# Fitting a minibinder to a nucleotidyl transferase domain

The surface our binder covers combines helices, a stretch of strand and nearby loops, with aromatic and charged side chains among them. It belongs to a polymerase nucleotidyl transferase domain-containing protein from unclassified Bacteroidota.

Target sequence: MLNKQKIFQILLSNNENLKEFGIKKIGLFGSFTRNEQTTNSDIDFLIEFLPGRKTFDNYMDLYFYLKTLFNKEIDLKTVKSLPLNRNFTKTVLNEVEYATL

Starting binder, a helical design of 81 residues: MSETEKKIVEVLRELWAMPEDQPVEQTKKDLLKTLKRVVPDEKERKEVIREMLDKYGKFMQNAMDANDFIEIKAFLKRLAA

A model of the two together, with the target as the first chain:
Amino acid sequence: MLNKQKIFQILLSNNENLKEFGIKKIGLFGSFTRNEQTTNSDIDFLIEFLPGRKTFDNYMDLYFYLKTLFNKEIDLKTVKSLPLNRNFTKTVLNEVEYATL
Amino acid sequence: MSETEKKIVEVLRELWAMPEDQPVEQTKKDLLKTLKRVVPDEKERKEVIREMLDKYGKFMQNAMDANDFIEIKAFLKRLAA
Repeated sequence: MLNKQKIFQILLSNNENLKEFGIKKIGLFGSFTRNEQTTNSDIDFLIEFLPGRKTFDNYMDLYFYLKTLFNKEIDLKTVKSLPLNRNFTKTVLNEVEYATL
Repeated sequence: MSETEKKIVEVLRELWAMPEDQPVEQTKKDLLKTLKRVVPDEKERKEVIREMLDKYGKFMQNAMDANDFIEIKAFLKRLAA
């Protein structure tokens, strides 16, 4: 079963492809970060783009790339899209673990 | 890709290119202008907006900050009413 360690190994193995989407940071949050995932769990990624690289095409291409790479449903969130003043956002920011690309 | 999906993609590309630091009221004006240009027919435009809201919400949400998205979503719902 896919787990946090395997996710980070796969991300690192594909770091050059990931850099081509213009991402500054990619982090894991949610059930996979907490080791609470089931076989039906979506993979929750938090991303930040490099300046000038936040485009619809980069986001779409990255979304489908990750979906294919992990063969799972992906929830791909940008930092700015997180709701302000919500306990959910505080939980995400406290638990997120970033890959070193 | 369907003709409707092609129109949605064009609208989303424009939305993601809009300045994030502009007032959300300007983003509403720019978005309406884009929608009317891409989908001139009002009946079809409402259908495109409904599909954007139904299937492409995450792509809109991640284009902008959460406060702006709340207003943009409400604006689109009114246009498609």

All structures and binding effects here are computed estimates, untested by experiment. Each candidate is made from the best design so far and compared with it, and replacements are always in the binder.

## 1. D to W at position 65

The binder's loop residue D65 only grazes target K80. With tryptophan here, predicted binding falls short of the starting design's. W65 rests against target K80 and S81, but binder E20 loses its salt bridge to target K54. The bulky ring may disturb more than it adds.

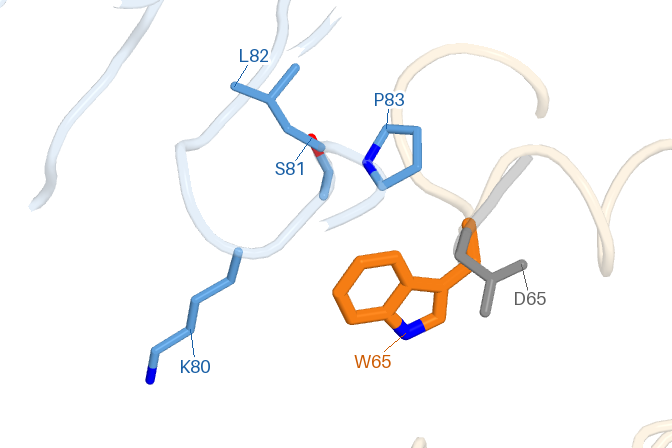
D to W at position 65 near target K80 and S81, with the old side chain gray, the new one orange and target residues blue. Here and below, any dashes link polar atoms that lie close in one sampled model; some don't hold up in repeat predictions, and the text doesn't count them.

## 2. L to M at position 12 and A to M at position 66

Binder L12, in helix 1, lies against target F56. Binder A66, in helix 4, touches target P83 and shares a backbone hydrogen bond with target K80. Here the pair keeps predicted binding steady. The methionines preserve the nonpolar contacts, which may be enough even though the backbone bond disappears. Neither is kept.

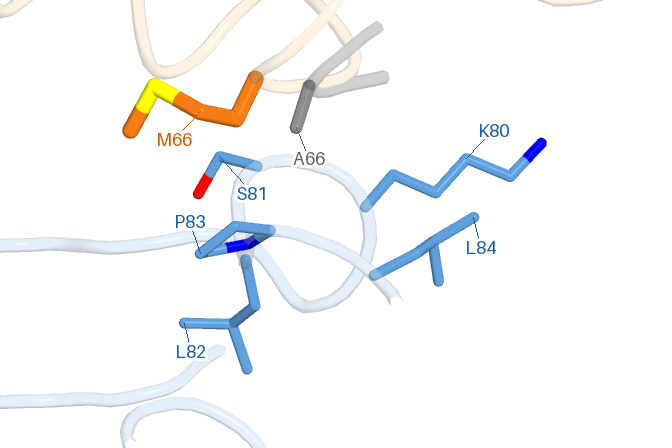
A to M at position 66, near target K80 and P83.

## 3. V to E at position 9

Binder V9, in helix 1, also touches target F56. The takeaway for glutamate is that predicted binding improves, and we carry it forward. E9 still meets that ring, probably through the nonpolar stem of its side chain. The contacts do not explain the gain.

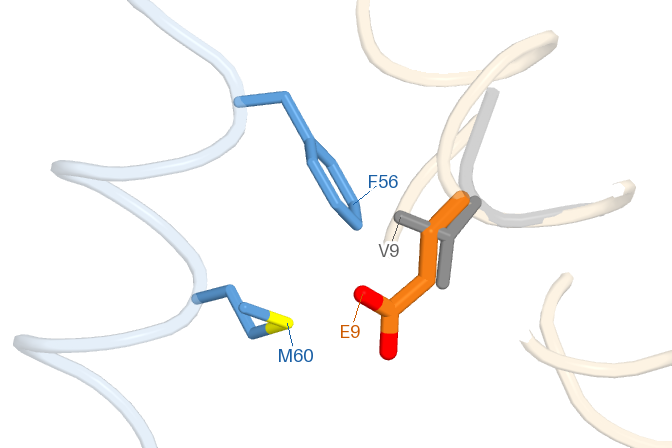
V to E at position 9, with target F56 and M60.

## 4. A to F at position 63

Binder A63, in helix 3, hydrogen-bonds through its backbone to target K54. The predicted consequence of phenylalanine for complex formation is a large loss. F63 meets target Y59, the binder shifts, and its E20 parts from target K54. In these surroundings there seems to be too little room for a ring.

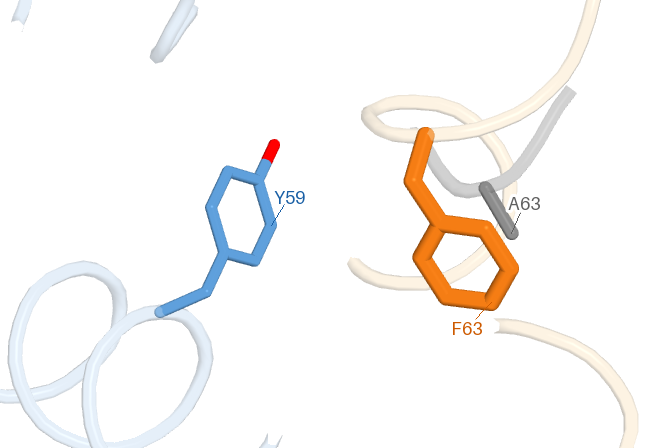
A to F at position 63, beside target Y59.

## 5. A to L at position 63

Leucine now replaces the same alanine, whose backbone bonds to target K54. Against the best design so far, this candidate is predicted to bind worse. L63 also meets target Y59 and the binder shifts again, breaking its E20 salt bridges to target K54 and K80. The milder penalty for a smaller side chain is consistent with crowding.

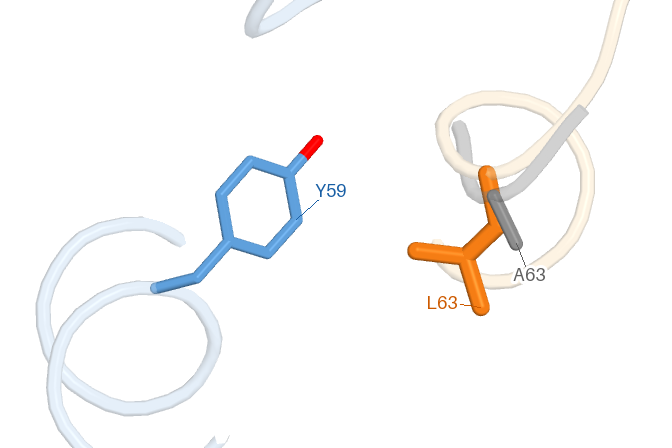
A to L at position 63, beside target Y59.

## 6. D to P at position 65

Binder D65 just brushes target K80 and S81. If proline is introduced, binding is expected to stay about the same. P65 hardly reaches target K80, and the loop apparently accepts its rigid backbone. We retain aspartate.

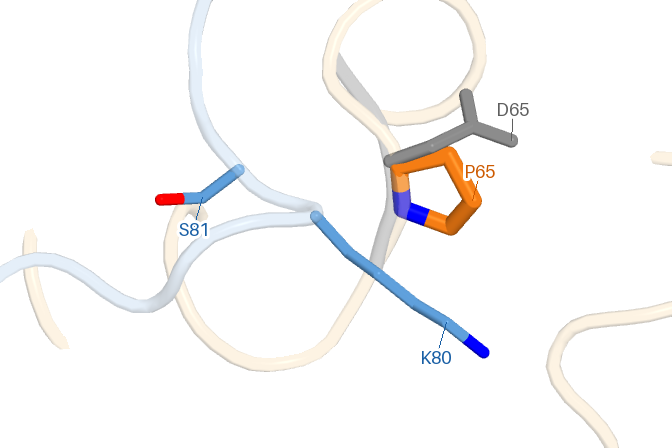
D to P at position 65, near target K80 and S81.

## 7. K to R at position 58

Binder K58, in helix 3, lies along target Y63 and hydrogen-bonds to it. The arginine variant's predicted binding parallels that of the best design so far. R58 keeps the packing and positive charge without the hydrogen bond, suggesting that this bond matters little. Lysine stays.

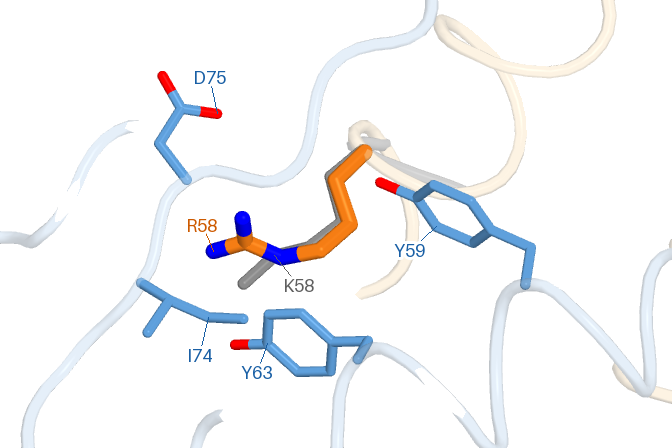
K to R at position 58, with target Y59, Y63 and D75.

## 8. R to Y at position 13 and K to E at position 58

Binder R13, in helix 1, touches target F56 and forms a salt bridge with target D57, while binder K58 contacts target Y63. Here the replacements lower predicted binding sharply. Y13 touches target F56 and D57 but cannot form the bridge. E58 hydrogen-bonds to target Y59 and the backbone of target L76, yet sits near the similarly negative target D75. Either electrostatic change could be responsible.

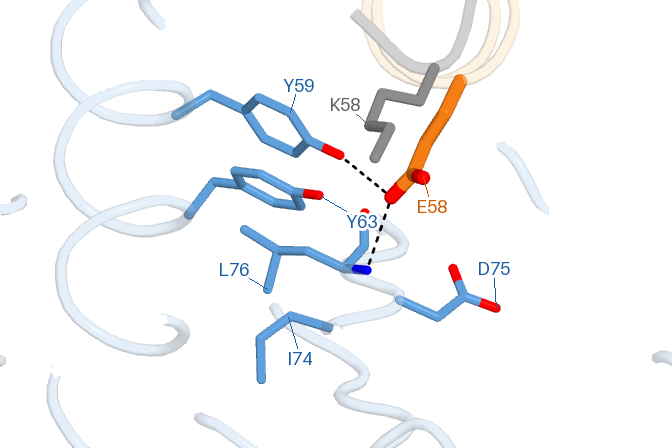
K to E at position 58, with target Y59, Y63, D75 and L76.

## 9. E to D at position 20

From a binder loop, E20 touches target K54 and K80 and forms salt bridges with them. The takeaway for aspartate is that modelled binding holds steady. D20 loses the packing against target K54 but preserves the bridges, so charge probably matters more than length. We keep glutamate.

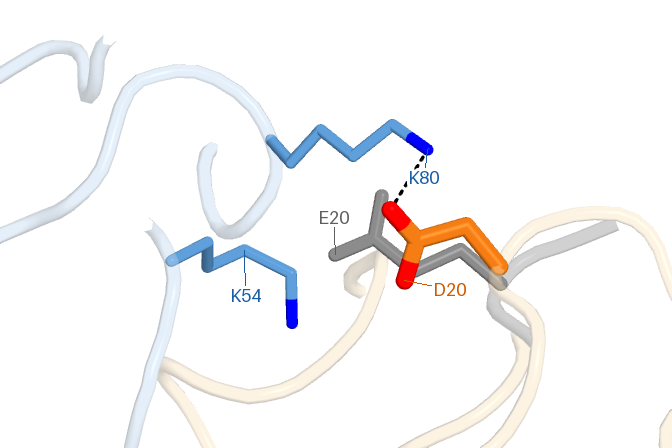
E to D at position 20, with target K54 and K80.

## 10. D to E at position 65

Binder D65 makes only glancing contact with target K80 and S81. Lengthening it makes no appreciable difference to predicted complex formation. E65 remains at the fringe near target K80, where it likely contributes little, and is not adopted.

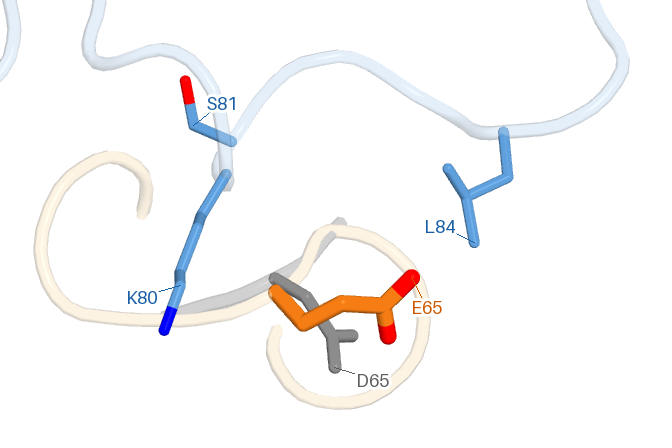
D to E at position 65, near target K80, S81 and L84.

## 11. F to H at position 59 and A to F at position 63

Binder F59, in helix 3, nestles among target F56, Y59, M60 and F64, and the backbone of binder A63 bonds to target K54. Compared with the best design so far, this candidate is predicted to bind better, so both replacements go forward.

H59 sits against target Y59, M60 and Y63. F63 lies on target K54, and its backbone bonds to target T78. Binder Y56 also gains contact with target F56 and M60. Recall that F63 alone gives a large predicted loss in this same background. The smaller histidine, one helical turn away, may let the interface accommodate it. Without a candidate carrying H59 alone, we cannot divide the credit.

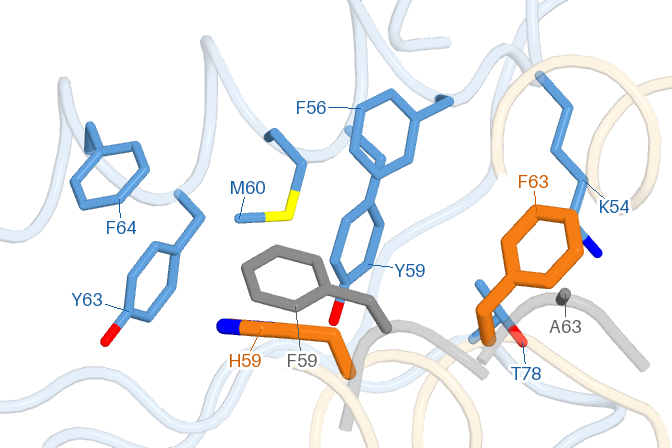
F to H at position 59 and A to F at position 63, with target K54, Y59, M60, Y63 and T78.

## 12. R to Y at position 13 and E to H at position 20

Binder R13 touches target F56 and pairs with target D57, while binder E20 pairs with target K54. If both replacements are introduced, binding is expected to weaken greatly. The complex cannot be modelled reliably, so the new contacts are unknown. Removing the complementary charges is a plausible cause, though neither replacement is isolated.

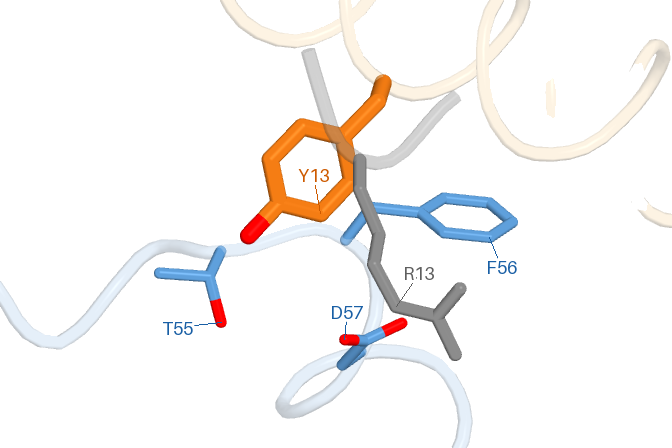
R to Y at position 13, with target T55, F56 and D57.

## 13. Y to R at position 56 and F to I at position 63

Binder Y56, in helix 3, covers target F56 and M60, while binder F63 contacts target K54 and T78. In predicted binding, this variant underperforms the best design so far. R56 scarcely reaches target M60, whereas I63 retains the old contacts and adds target Y59. Lost aromatic packing at binder position 56 may be the cost, but isoleucine could contribute too.

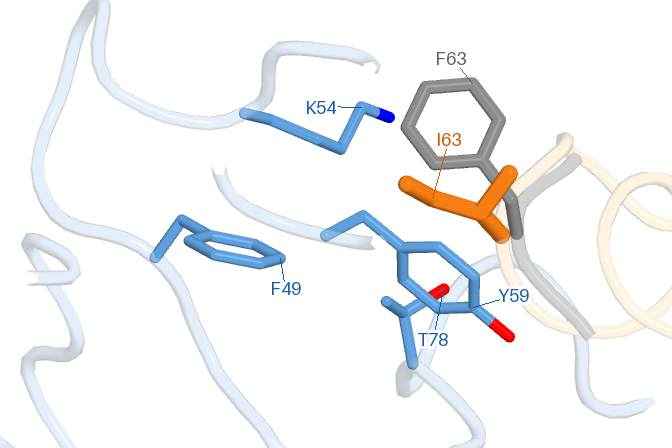
F to I at position 63, with target K54, Y59 and T78.

## 14. L to M at position 12

Binder L12, against target F56, now changes on its own. Here methionine leaves computed binding about level. M12 touches the same ring, suggesting that either nonpolar chain serves. Leucine remains.

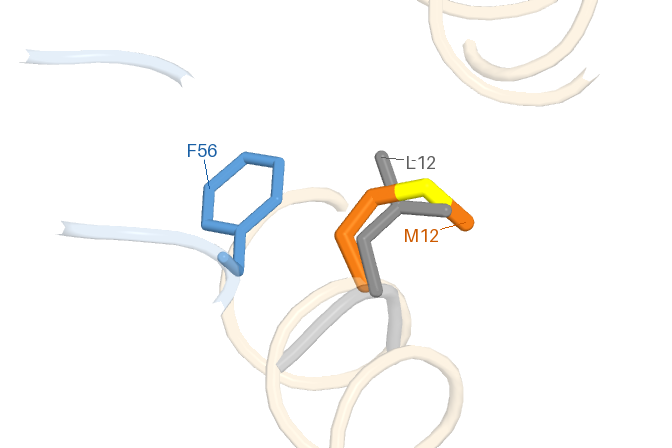
L to M at position 12, beside target F56.

## 15. E to R at position 20

This replacement reverses the charge of binder E20, the salt-bridge partner of target K54. The takeaway is that predicted binding deteriorates. R20 still touches that lysine, but now positive faces positive. Since aspartate is tolerated, the position appears to favor an acid.

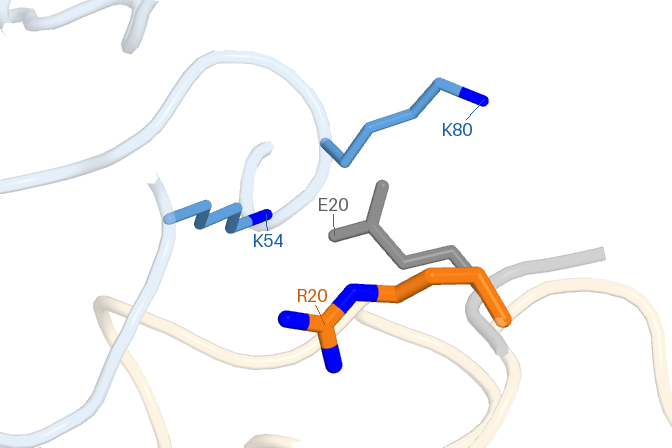
E to R at position 20, with target K54 and K80.

## 16. R to E at position 13

Binder R13 lies across target F56 and D57, forming a salt bridge with the latter. For modelled complex formation, glutamate brings a large loss. E13 gives up the packing and puts a negative charge beside target D57. Arginine probably suits this site because it offers both a long nonpolar stem and a positive tip.

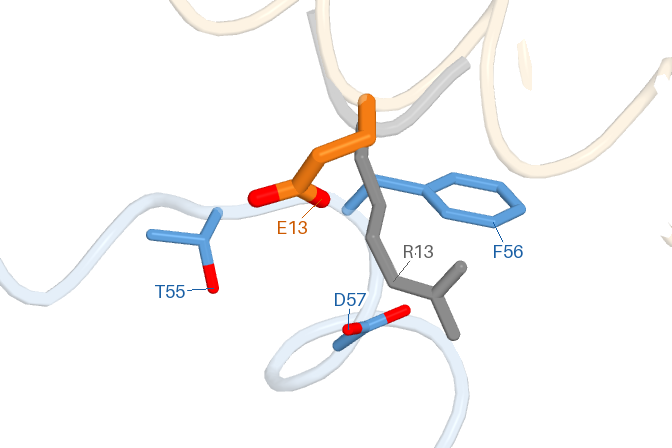
R to E at position 13, with target T55, F56 and D57.

## 17. N to E at position 62

Binder N62, in helix 3, touches target L76 and K77 and hydrogen-bonds to target D75 and K77, while its backbone bonds to target T78 and S81. Set against the best design so far, the glutamate candidate is roughly equivalent in predicted binding. E62 forms a salt bridge with target K77, and binder K58 forms one with target D75. However, E62 also approaches that aspartate, so attraction and repulsion may cancel. Asparagine stays.

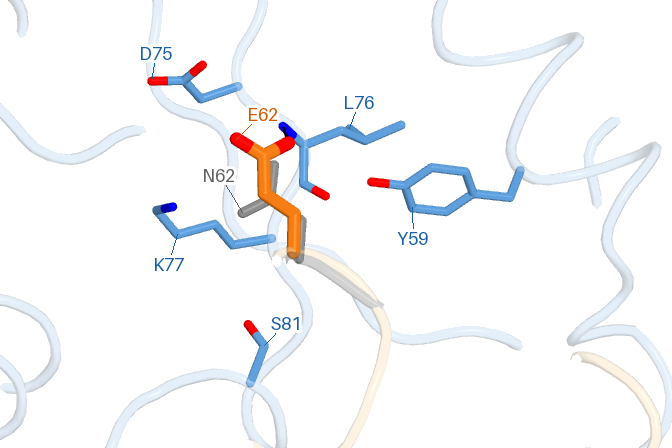
N to E at position 62, with target D75, L76, K77 and S81.

## 18. W to F at position 16

Binder W16, in helix 1, spans target T55, F56 and Y59. If phenylalanine takes its place, binding is predicted to improve, and we keep the replacement. F16 rests only on target F56, while binder F63 takes over target T55 and Y59, and binder A66 reaches target S81. The smaller ring may let its neighbors settle more closely.

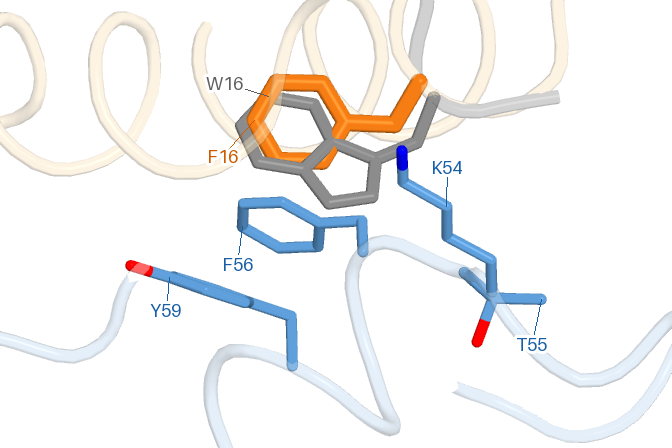
W to F at position 16, with target K54, T55, F56 and Y59.

## What this target wants from a binder

The best design overall carries V to E at position 9, W to F at position 16, F to H at position 59 and A to F at position 63. It is predicted to bind far better than the start, and its interface is modelled with confidence.

Final sequence: MSETEKKIEEVLRELFAMPEDQPVEQTKKDLLKTLKRVVPDEKERKEVIREMLDKYGKHMQNFMDANDFIEIKAFLKRLAA

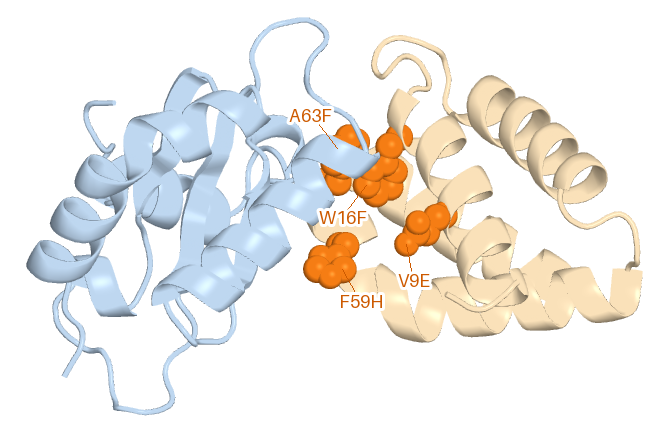
The final complex, with the target pale blue, the binder pale orange and side chains that differ from the start as orange spheres.

The predictions favor complementary charges: arginine at binder position 13 facing target D57, and an acid at position 20 facing target K54. Around target F56, they favor packing from binder E9, leucine or methionine at 12, phenylalanine over tryptophan at 16, and probably tyrosine at 56.

Along binder helix 3, they favor H59 together with F63, covering target K54, T55, Y59, M60 and Y63. Binder position 62 holds the target's strand through backbone and polar side-chain contacts, and accepts asparagine or glutamate.

On the binder, the predictions argue against reversing the charge at 13 or 20, placing tryptophan at the otherwise tolerant position 65, or enlarging position 63 while 59 remains phenylalanine. Side-chain sizes at this interface appear best chosen together with those of their neighbors.